# Editing a minibinder against an Actinophytocola anti-anti-sigma factor

The starting design is a 74-residue helical minibinder that lays its third helix across helices and strands of an anti-anti-sigma factor from Actinophytocola. Every structure and every shift in binding described here is computed, and none has been checked by measurement.

Target: MTSTGPEKSSPVTILIDGASGISVTGILDATTLPELNRAVLEFFDRAAGSEIDVLTLDLSTVSACDGAASAAVRHAQSVCADRAMALRVVPSEAVRQVMAPRR

Starting binder: MEEEEEIKKRKEKFKEYKEEIKEEYKEQGGDENLSAFEERLDAMFDVFMNNPGVSDRMIKIQFEILLTEFLLFN

Structure prediction before any mutation:
Amino acid sequence: MTSTGPEKSSPVTILIDGASGISVTGILDATTLPELNRAVLEFFDRAAGSEIDVLTLDLSTVSACDGAASAAVRHAQSVCADRAMALRVVPSEAVRQVMAPRR
Amino acid sequence: MEEEEEIKKRKEKFKEYKEEIKEEYKEQGGDENLSAFEERLDAMFDVFMNNPGVSDRMIKIQFEILLTEFLLFN
């Protein structure tokens, strides 16, 4: 019998808070990336017609990630740009270490 | 034809917003790139305040984009 949440041992938990944004907890890697990309699109489906200026992508509780974190942020940026919206990202240490070497 | 008070109010509003963005960067990103971020943000502010054709919404969006780029991609 399915429940209201993820069925079980998903390594990531994604919460769409319609007016606030998207929260991600756990592991953000190539196997979990599609779930997050889908959640971004679903956020905008739920927000259709609202006057939201900024999507907040809260990655502060991502405990482990790889280059998929960069891909997720770029995808979210692209979706936001198509809608003339800003993306605000709240990183964890794991996310910052993967994404932001000074160039 | 002088929109001096409107221009002044817009500039003051975005000065305050600029400082909020700087504080967010300090909270999330620390000190290592702060000078570079502030220099870029101040330059962006000057460009937008001299361009009356850009809407307030678009300026806000560009400040948020710059913040994200420095936190995550710089």

At one end of helix 3, binder Arg57 and Lys60 form salt bridges with target Asp53. In the middle, binder Ile61 rests on target Ala84, Met85 and Ala86, while binder Glu64 pairs with target Arg88. At the far end, binder Leu72 and Phe73 cover a largely hydrophobic patch around target Val73. From helix 1, binder Gln28 reaches target Pro91. All edits are in the binder, and each mutant is compared with the parent, the best design so far.

1. The mutant p.Asn33Lys + p.Arg57Lys + p.Thr68Val + p.Leu72Phe changes both ends of the interface. Binder Arg57 holds target Asp53 and the Ala84 backbone, and binder Leu72 sits against target Val73, Val89, Pro91 and Met99. Binder Thr68 only grazes the surface, and Asn33 has no lasting contact. As long as these edits are included, the binder is predicted to underperform the parent. It cannot be placed reliably on the target, so no single edit can be blamed.

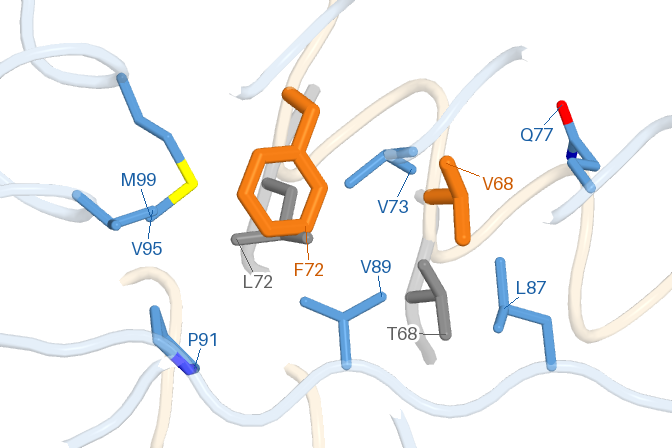
Close-up of p.Leu72Phe + p.Thr68Val, with old side chains gray, new ones orange and target residues, including Val73, Val89 and Met99, blue. Throughout, dashed lines are the polar contacts of just the one model drawn; a bond that most other predictions lack is treated as absent in the text.

2. In p.Gln28Ile + p.Thr68Leu + p.Phe73Met, the outgoing glutamine touches target Pro91, the threonine skims target Val73, Gln77, Leu87 and Val89, and the phenylalanine lies on target Val73 and Arg74. The model suggests that these edits leave affinity lower than before. The binding geometry is uncertain, though losing the aromatic ring may contribute.

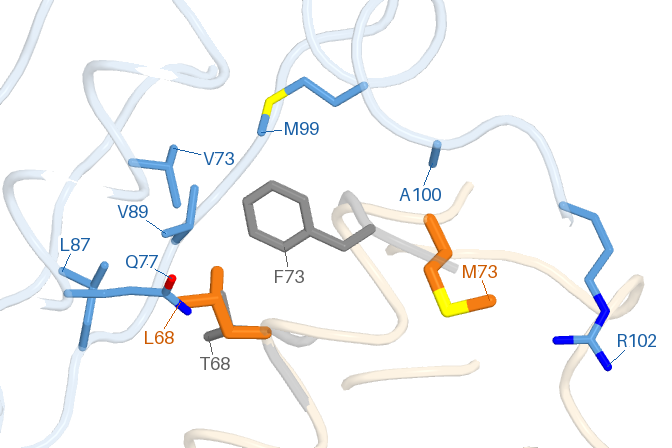
The edits p.Phe73Met + p.Thr68Leu, overlaid on the parent's pose near target Val73, Gln77 and Val89.

3. Here p.Glu24Arg + p.Arg57Ile + p.Lys60Met + p.Glu64Pro is examined. It replaces the salt-bridge partners of target Asp53 and Arg88, along with binder Glu24, which brushes that same arginine. Predicted binding is diminished. No trustworthy complex emerges; the lost charge pairs and a proline inside helix 3 are both plausible causes.

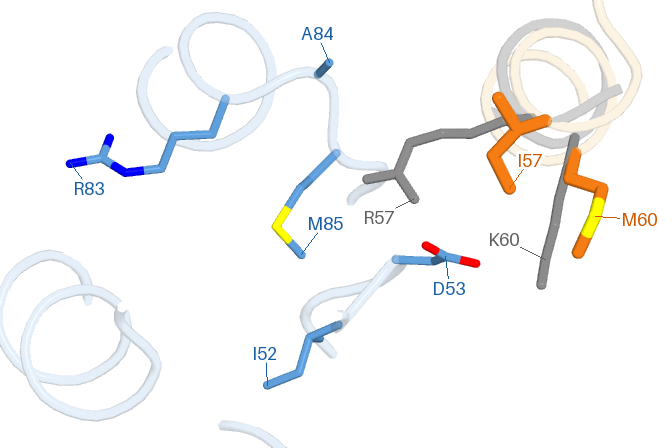
The edits p.Arg57Ile + p.Lys60Met, overlaid on the parent's pose near target Asp53 and Ala84.

4. The lone edit p.Leu72Val shortens the side chain lying among target Val73, Val89, Pro91 and Met99. Incorporating it is expected to reduce affinity. The new contacts cannot be read with confidence, but valine probably reaches too little of this patch, and its β-branch suits a helix less well.

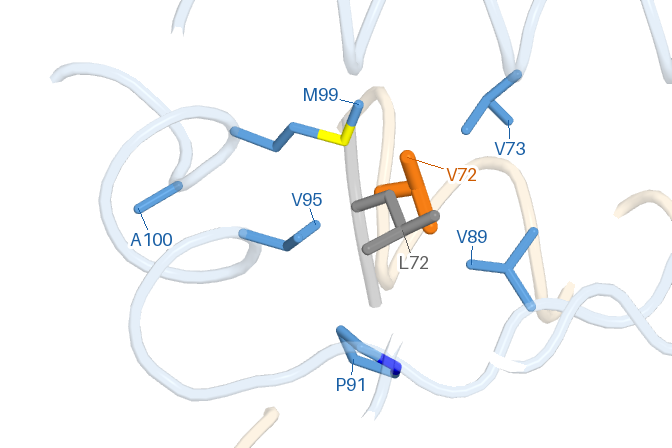
The edit p.Leu72Val among target Val73, Val89, Pro91 and Met99.

5. With p.Arg57Ser, the binder gives up an arginine that pairs with target Asp53 and hydrogen-bonds to the target's Ala84 backbone. For this mutant, the modelled interface binds worse. Its placement is unresolved, but serine is presumably too short to reach those partners.

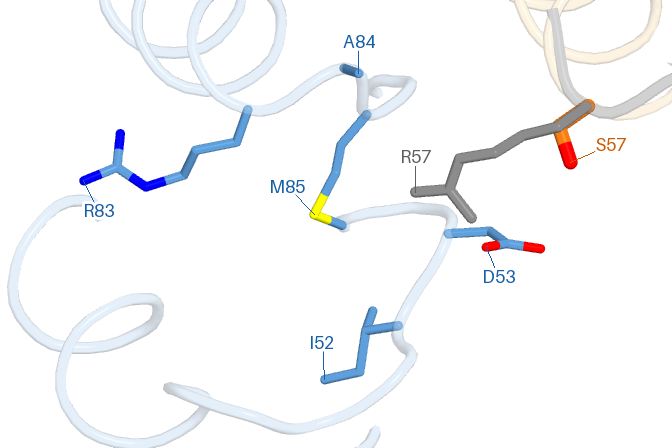
The edit p.Arg57Ser, superposed on the parent's pose beside target Asp53 and Ala84.

6. The mutant p.Arg57His + p.Leu71Met + p.Phe73Tyr changes the same arginine, a leucine in glancing contact with target Val89, and the ring on target Val73 and Arg74. With these edits included, the binder is predicted to fall short of the parent. There is no dependable pose to inspect; histidine's shorter reach or tyrosine's added hydroxyl could be responsible.

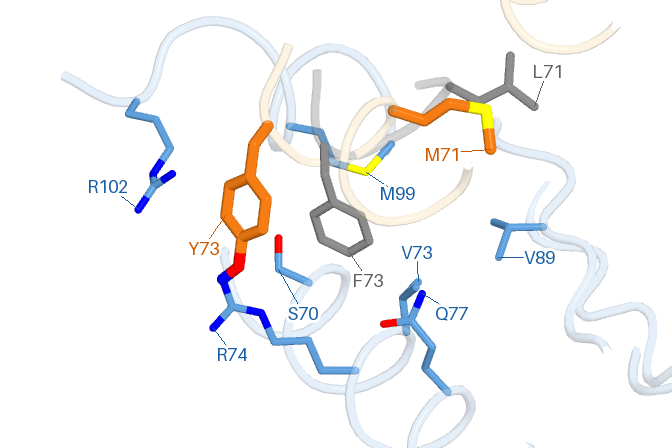
The edits p.Phe73Tyr + p.Leu71Met with target Val73, Arg74 and Val89.

7. In p.Glu24Arg + p.Thr68Ser + p.Leu71Phe, the old residues all touch lightly, the glutamate at target Arg88 and the others around target Val89. The model suggests that affinity ends up lower than before. The docking is too uncertain to explain this, although an arginine near target Arg88 could be repelled.

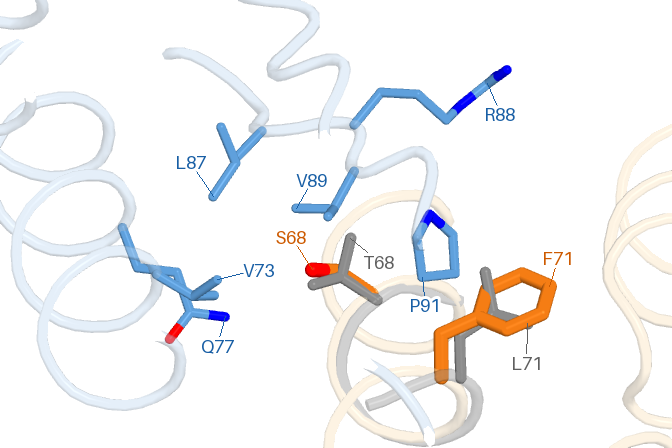
The edits p.Thr68Ser + p.Leu71Phe, superposed on the parent's pose near target Leu87 and Val89.

8. Here p.Phe73Met is examined alone, replacing the ring that covers target Val73 and Arg74. Computed binding is diminished by it. The mutant finds no convincing placement, and the likely lesson is that a flexible hydrophobic chain cannot stand in for a broad, rigid ring here.

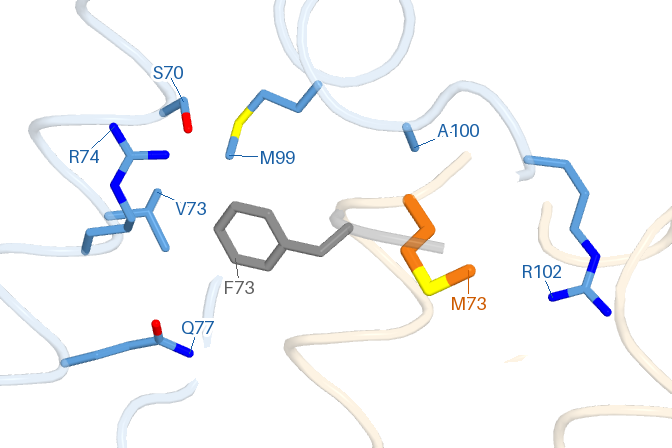
The edit p.Phe73Met, overlaid on the parent's pose beside target Ser70, Val73 and Arg74.

9. The set p.Arg57Glu + p.Lys60Arg + p.Leu72Ile + p.Phe73Tyr alters the partners of target Asp53 and the hydrophobic pair over target Val73. Incorporating it is expected to reduce affinity. The contacts are again undetermined, though a glutamate facing target Asp53 is an obvious suspect. The starting design remains the parent.

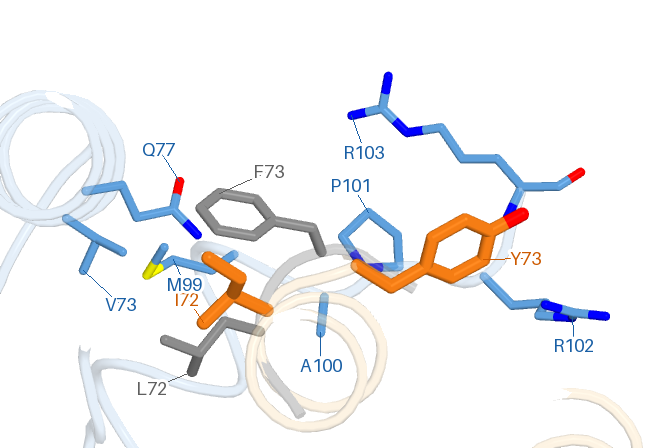
The edits p.Leu72Ile + p.Phe73Tyr, overlaid on the parent's pose near target Val73 and Met99.

10. The edit p.Ile65Glu puts a charge in place of an isoleucine with no persistent target contact. For this mutant, the modelled interface binds better, and it becomes the parent. The glutamate makes no stable contact either, but binder Glu69 gains a hydrogen bond to target Gln77, while binder Arg57 loses its salt bridge to target Asp53. The benefit seems indirect, and the contacts do not fully explain it.

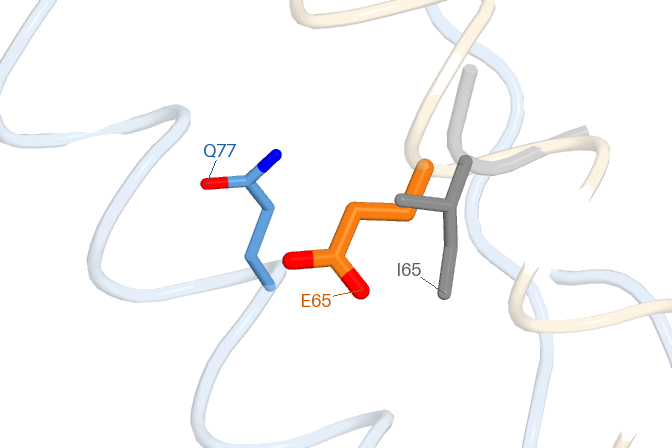
The edit p.Ile65Glu with target Gln77.

11. In p.Glu24Lys + p.Glu64Asp + p.Phe73Met, binder Glu24 grazes target Arg88 beforehand, binder Glu64 pairs with it and touches target Ala86, and the ring covers target Ser70, Val73, Arg74 and Met99. As long as these edits are included, the binder is predicted to underperform the parent by a wide margin. No reliable pose results. The methionine was already unfavorable alone in the starting design, and poorer charge pairing at target Arg88 may add to the cost.

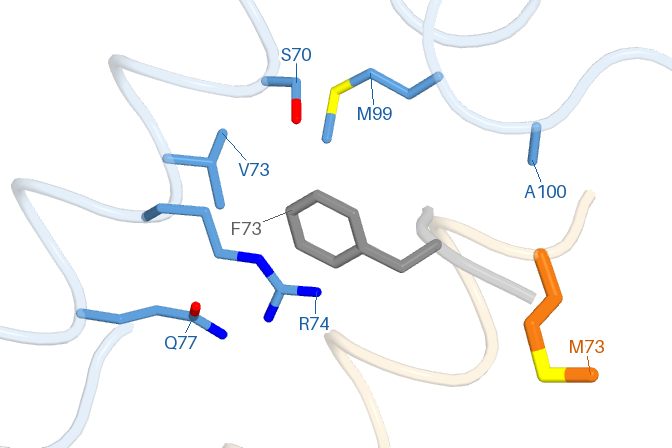
The edit p.Phe73Met, superposed on the parent's pose near target Val73, Arg74 and Met99.

12. The mutant p.Gly30Asp + p.Ile61Ala + p.Glu64Tyr changes a loop glycine with no regular partner, the isoleucine on target Ala84 to Ala86, and the glutamate bridging to target Arg88. The model suggests that affinity is higher than before, and all three edits are kept. Binder Asp30 forms a salt bridge with target Arg103, binder Ala61 retains target Ala86, and binder Tyr64 lies on target Ala86 and Arg88, while binder Leu67 loses touch with that arginine. Ring packing may more than repay the lost charge pair, but no edit is isolated.

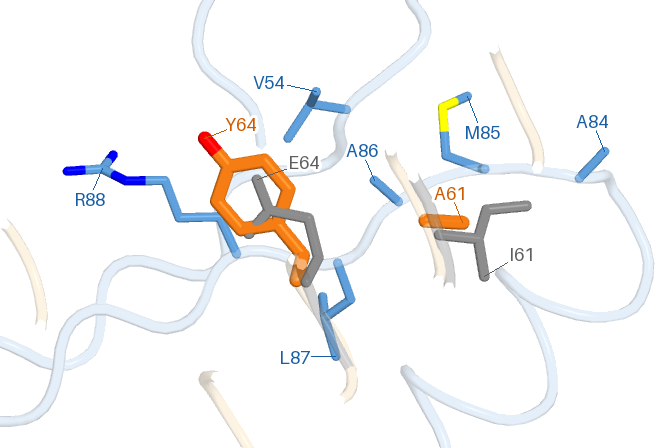
The edits p.Glu64Tyr + p.Ile61Ala against target Ala84, Met85, Ala86 and Arg88.

13. Here p.Glu2Ser + p.Gln28Tyr + p.Glu32Ser + p.Leu72Phe is examined. Neither glutamate has a settled contact, the glutamine skims target Val89 to Pro91 and Arg96, and the leucine occupies the hydrophobic patch. Predicted binding is enhanced, giving a new parent. Binder Tyr28 rests on target Pro91 and makes a backbone hydrogen bond with target Arg96, while binder Ser32 brushes target Arg103. Binder Phe72 trades target Val73 for Val95 and keeps its other partners. The rings may fill this surface better, although p.Leu72Phe also appeared in mutant 1, so its value may depend on context.

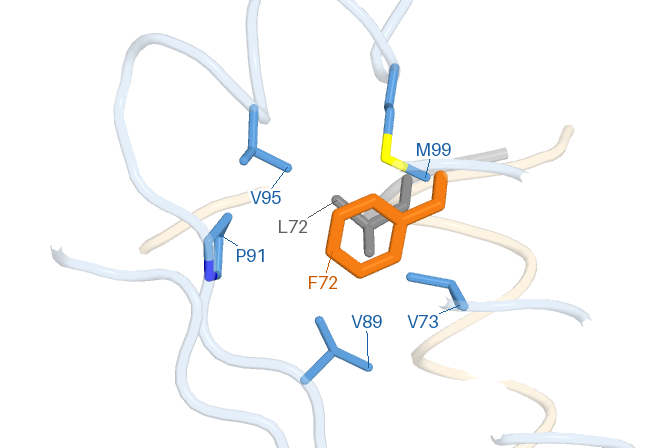
The edit p.Leu72Phe among target Val89, Pro91, Val95 and Met99.

14. The single edit p.Tyr64Met removes the ring lying on target Ala86 and Arg88. Incorporating it is expected to reduce affinity sharply, so the tyrosine stays. Methionine touches the same residues and target Leu87 too, but binder Glu24 no longer leans on target Arg88. The flat ring probably supports that arginine in a way a flexible chain cannot.

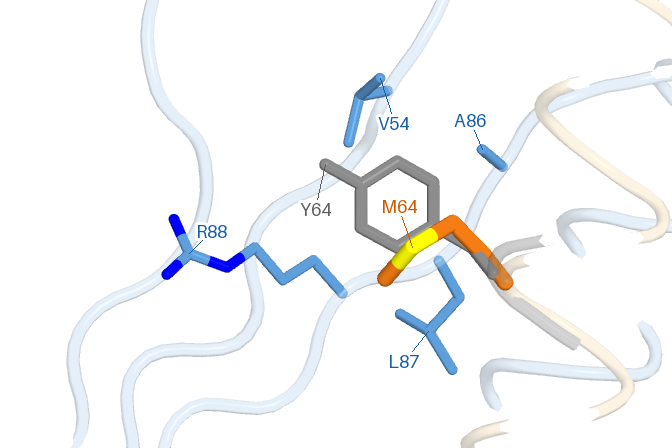
The edit p.Tyr64Met beside target Ala86, Leu87 and Arg88.

15. In p.Lys9Arg + p.Tyr17Trp + p.Ile59Ala + p.Thr68Ile, only the threonine starts in contact, lightly, with target Val73, Gln77, Leu87 and Val89. For this mutant, the modelled interface binds better, and the set is carried forward. Binder Ile68 settles on target Val89 and binder Glu65 on target Gln77, while binder Glu69 loses its polar links to target Arg74 and Gln77. The other new residues stay off the interface. A snug isoleucine is a plausible but unisolated cause; valine and leucine here both came in rejected combinations.

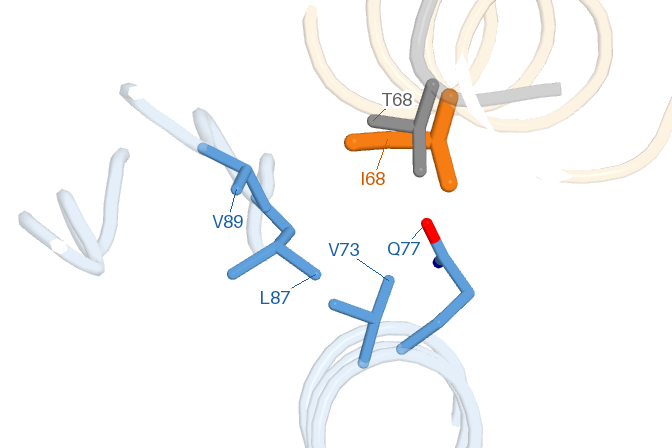
The edit p.Thr68Ile with target Val73, Gln77, Leu87 and Val89.

16. Of the residues replaced in p.Ile21Val + p.Glu27Arg + p.Val47Glu, only the glutamate meets the target, grazing its Arg96. With these edits included, the binder is predicted to outbind the parent, and they are kept. Binder Arg27 also only grazes target Arg96, while binder Arg57 gains a hydrogen bond to the target's Arg83 backbone. Contacts at the edited sites do not explain the gain.

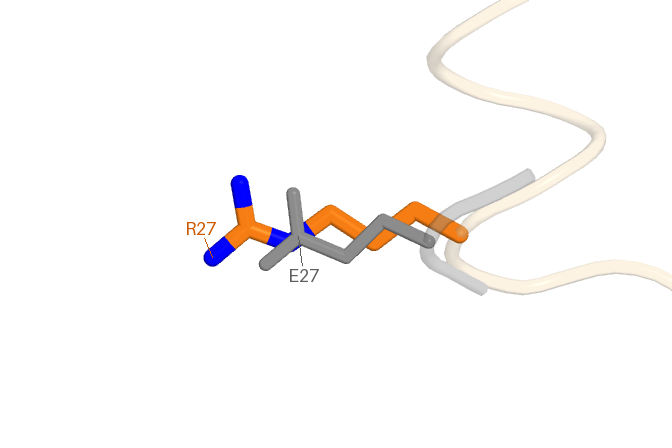
The edit p.Glu27Arg, with no target residue near enough to be drawn.

Mutant 16 is the best design overall, with a confidently modelled interface and far better predicted binding than the start.

Final binder: MSEEEEIKRRKEKFKEWKEEVKEEYKRYGDDSNLSAFEERLDAMFDEFMNNPGVSDRMAKAQFYELLIEFLFFN

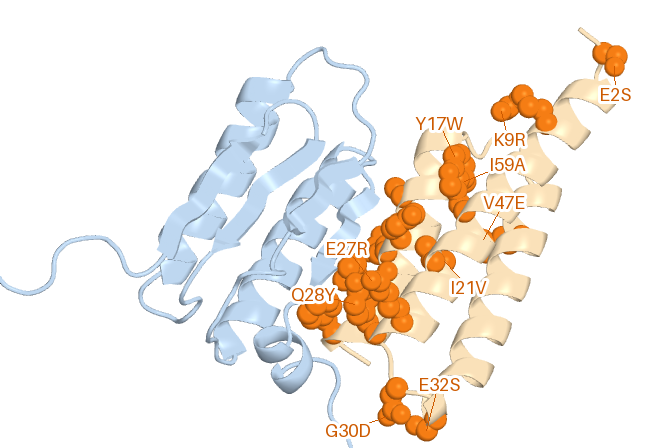
The whole final complex, with the target pale blue, the binder pale orange and side chains that differ from the start as orange spheres.

For this target, the predictions favor a helix with a basic end, a closely packed middle and an aromatic tip. At the basic end, they prefer long, positive side chains: binder Arg57 hydrogen-bonds to the backbone of target Ile52, Arg83 and Ala84, and binder Lys60 pairs with target Asp53. In the middle, they favor a ring at binder position 64, on target Ala86 and Arg88, and glutamate over isoleucine at binder position 65. At the tip, they favor bulky hydrophobic residues, with binder Phe72 on target Val73, Val89, Val95 and Met99, and binder Phe73 on target Ser70, Val73 and Arg74.

Other preferences rest only on combined edits: acidic binder Glu24 at target Arg88, aromatic binder Tyr28 on target Pro91 and Arg96, small binder Ala61 on target Met85, and aliphatic binder Ile68 and Leu71 on target Val89 and Met99, respectively. The predictions argue most directly against serine at binder position 57, valine at 72, and methionine in place of the rings at 64 or 73. Less directly, they discourage proline within helix 3 and a positive charge at binder position 24.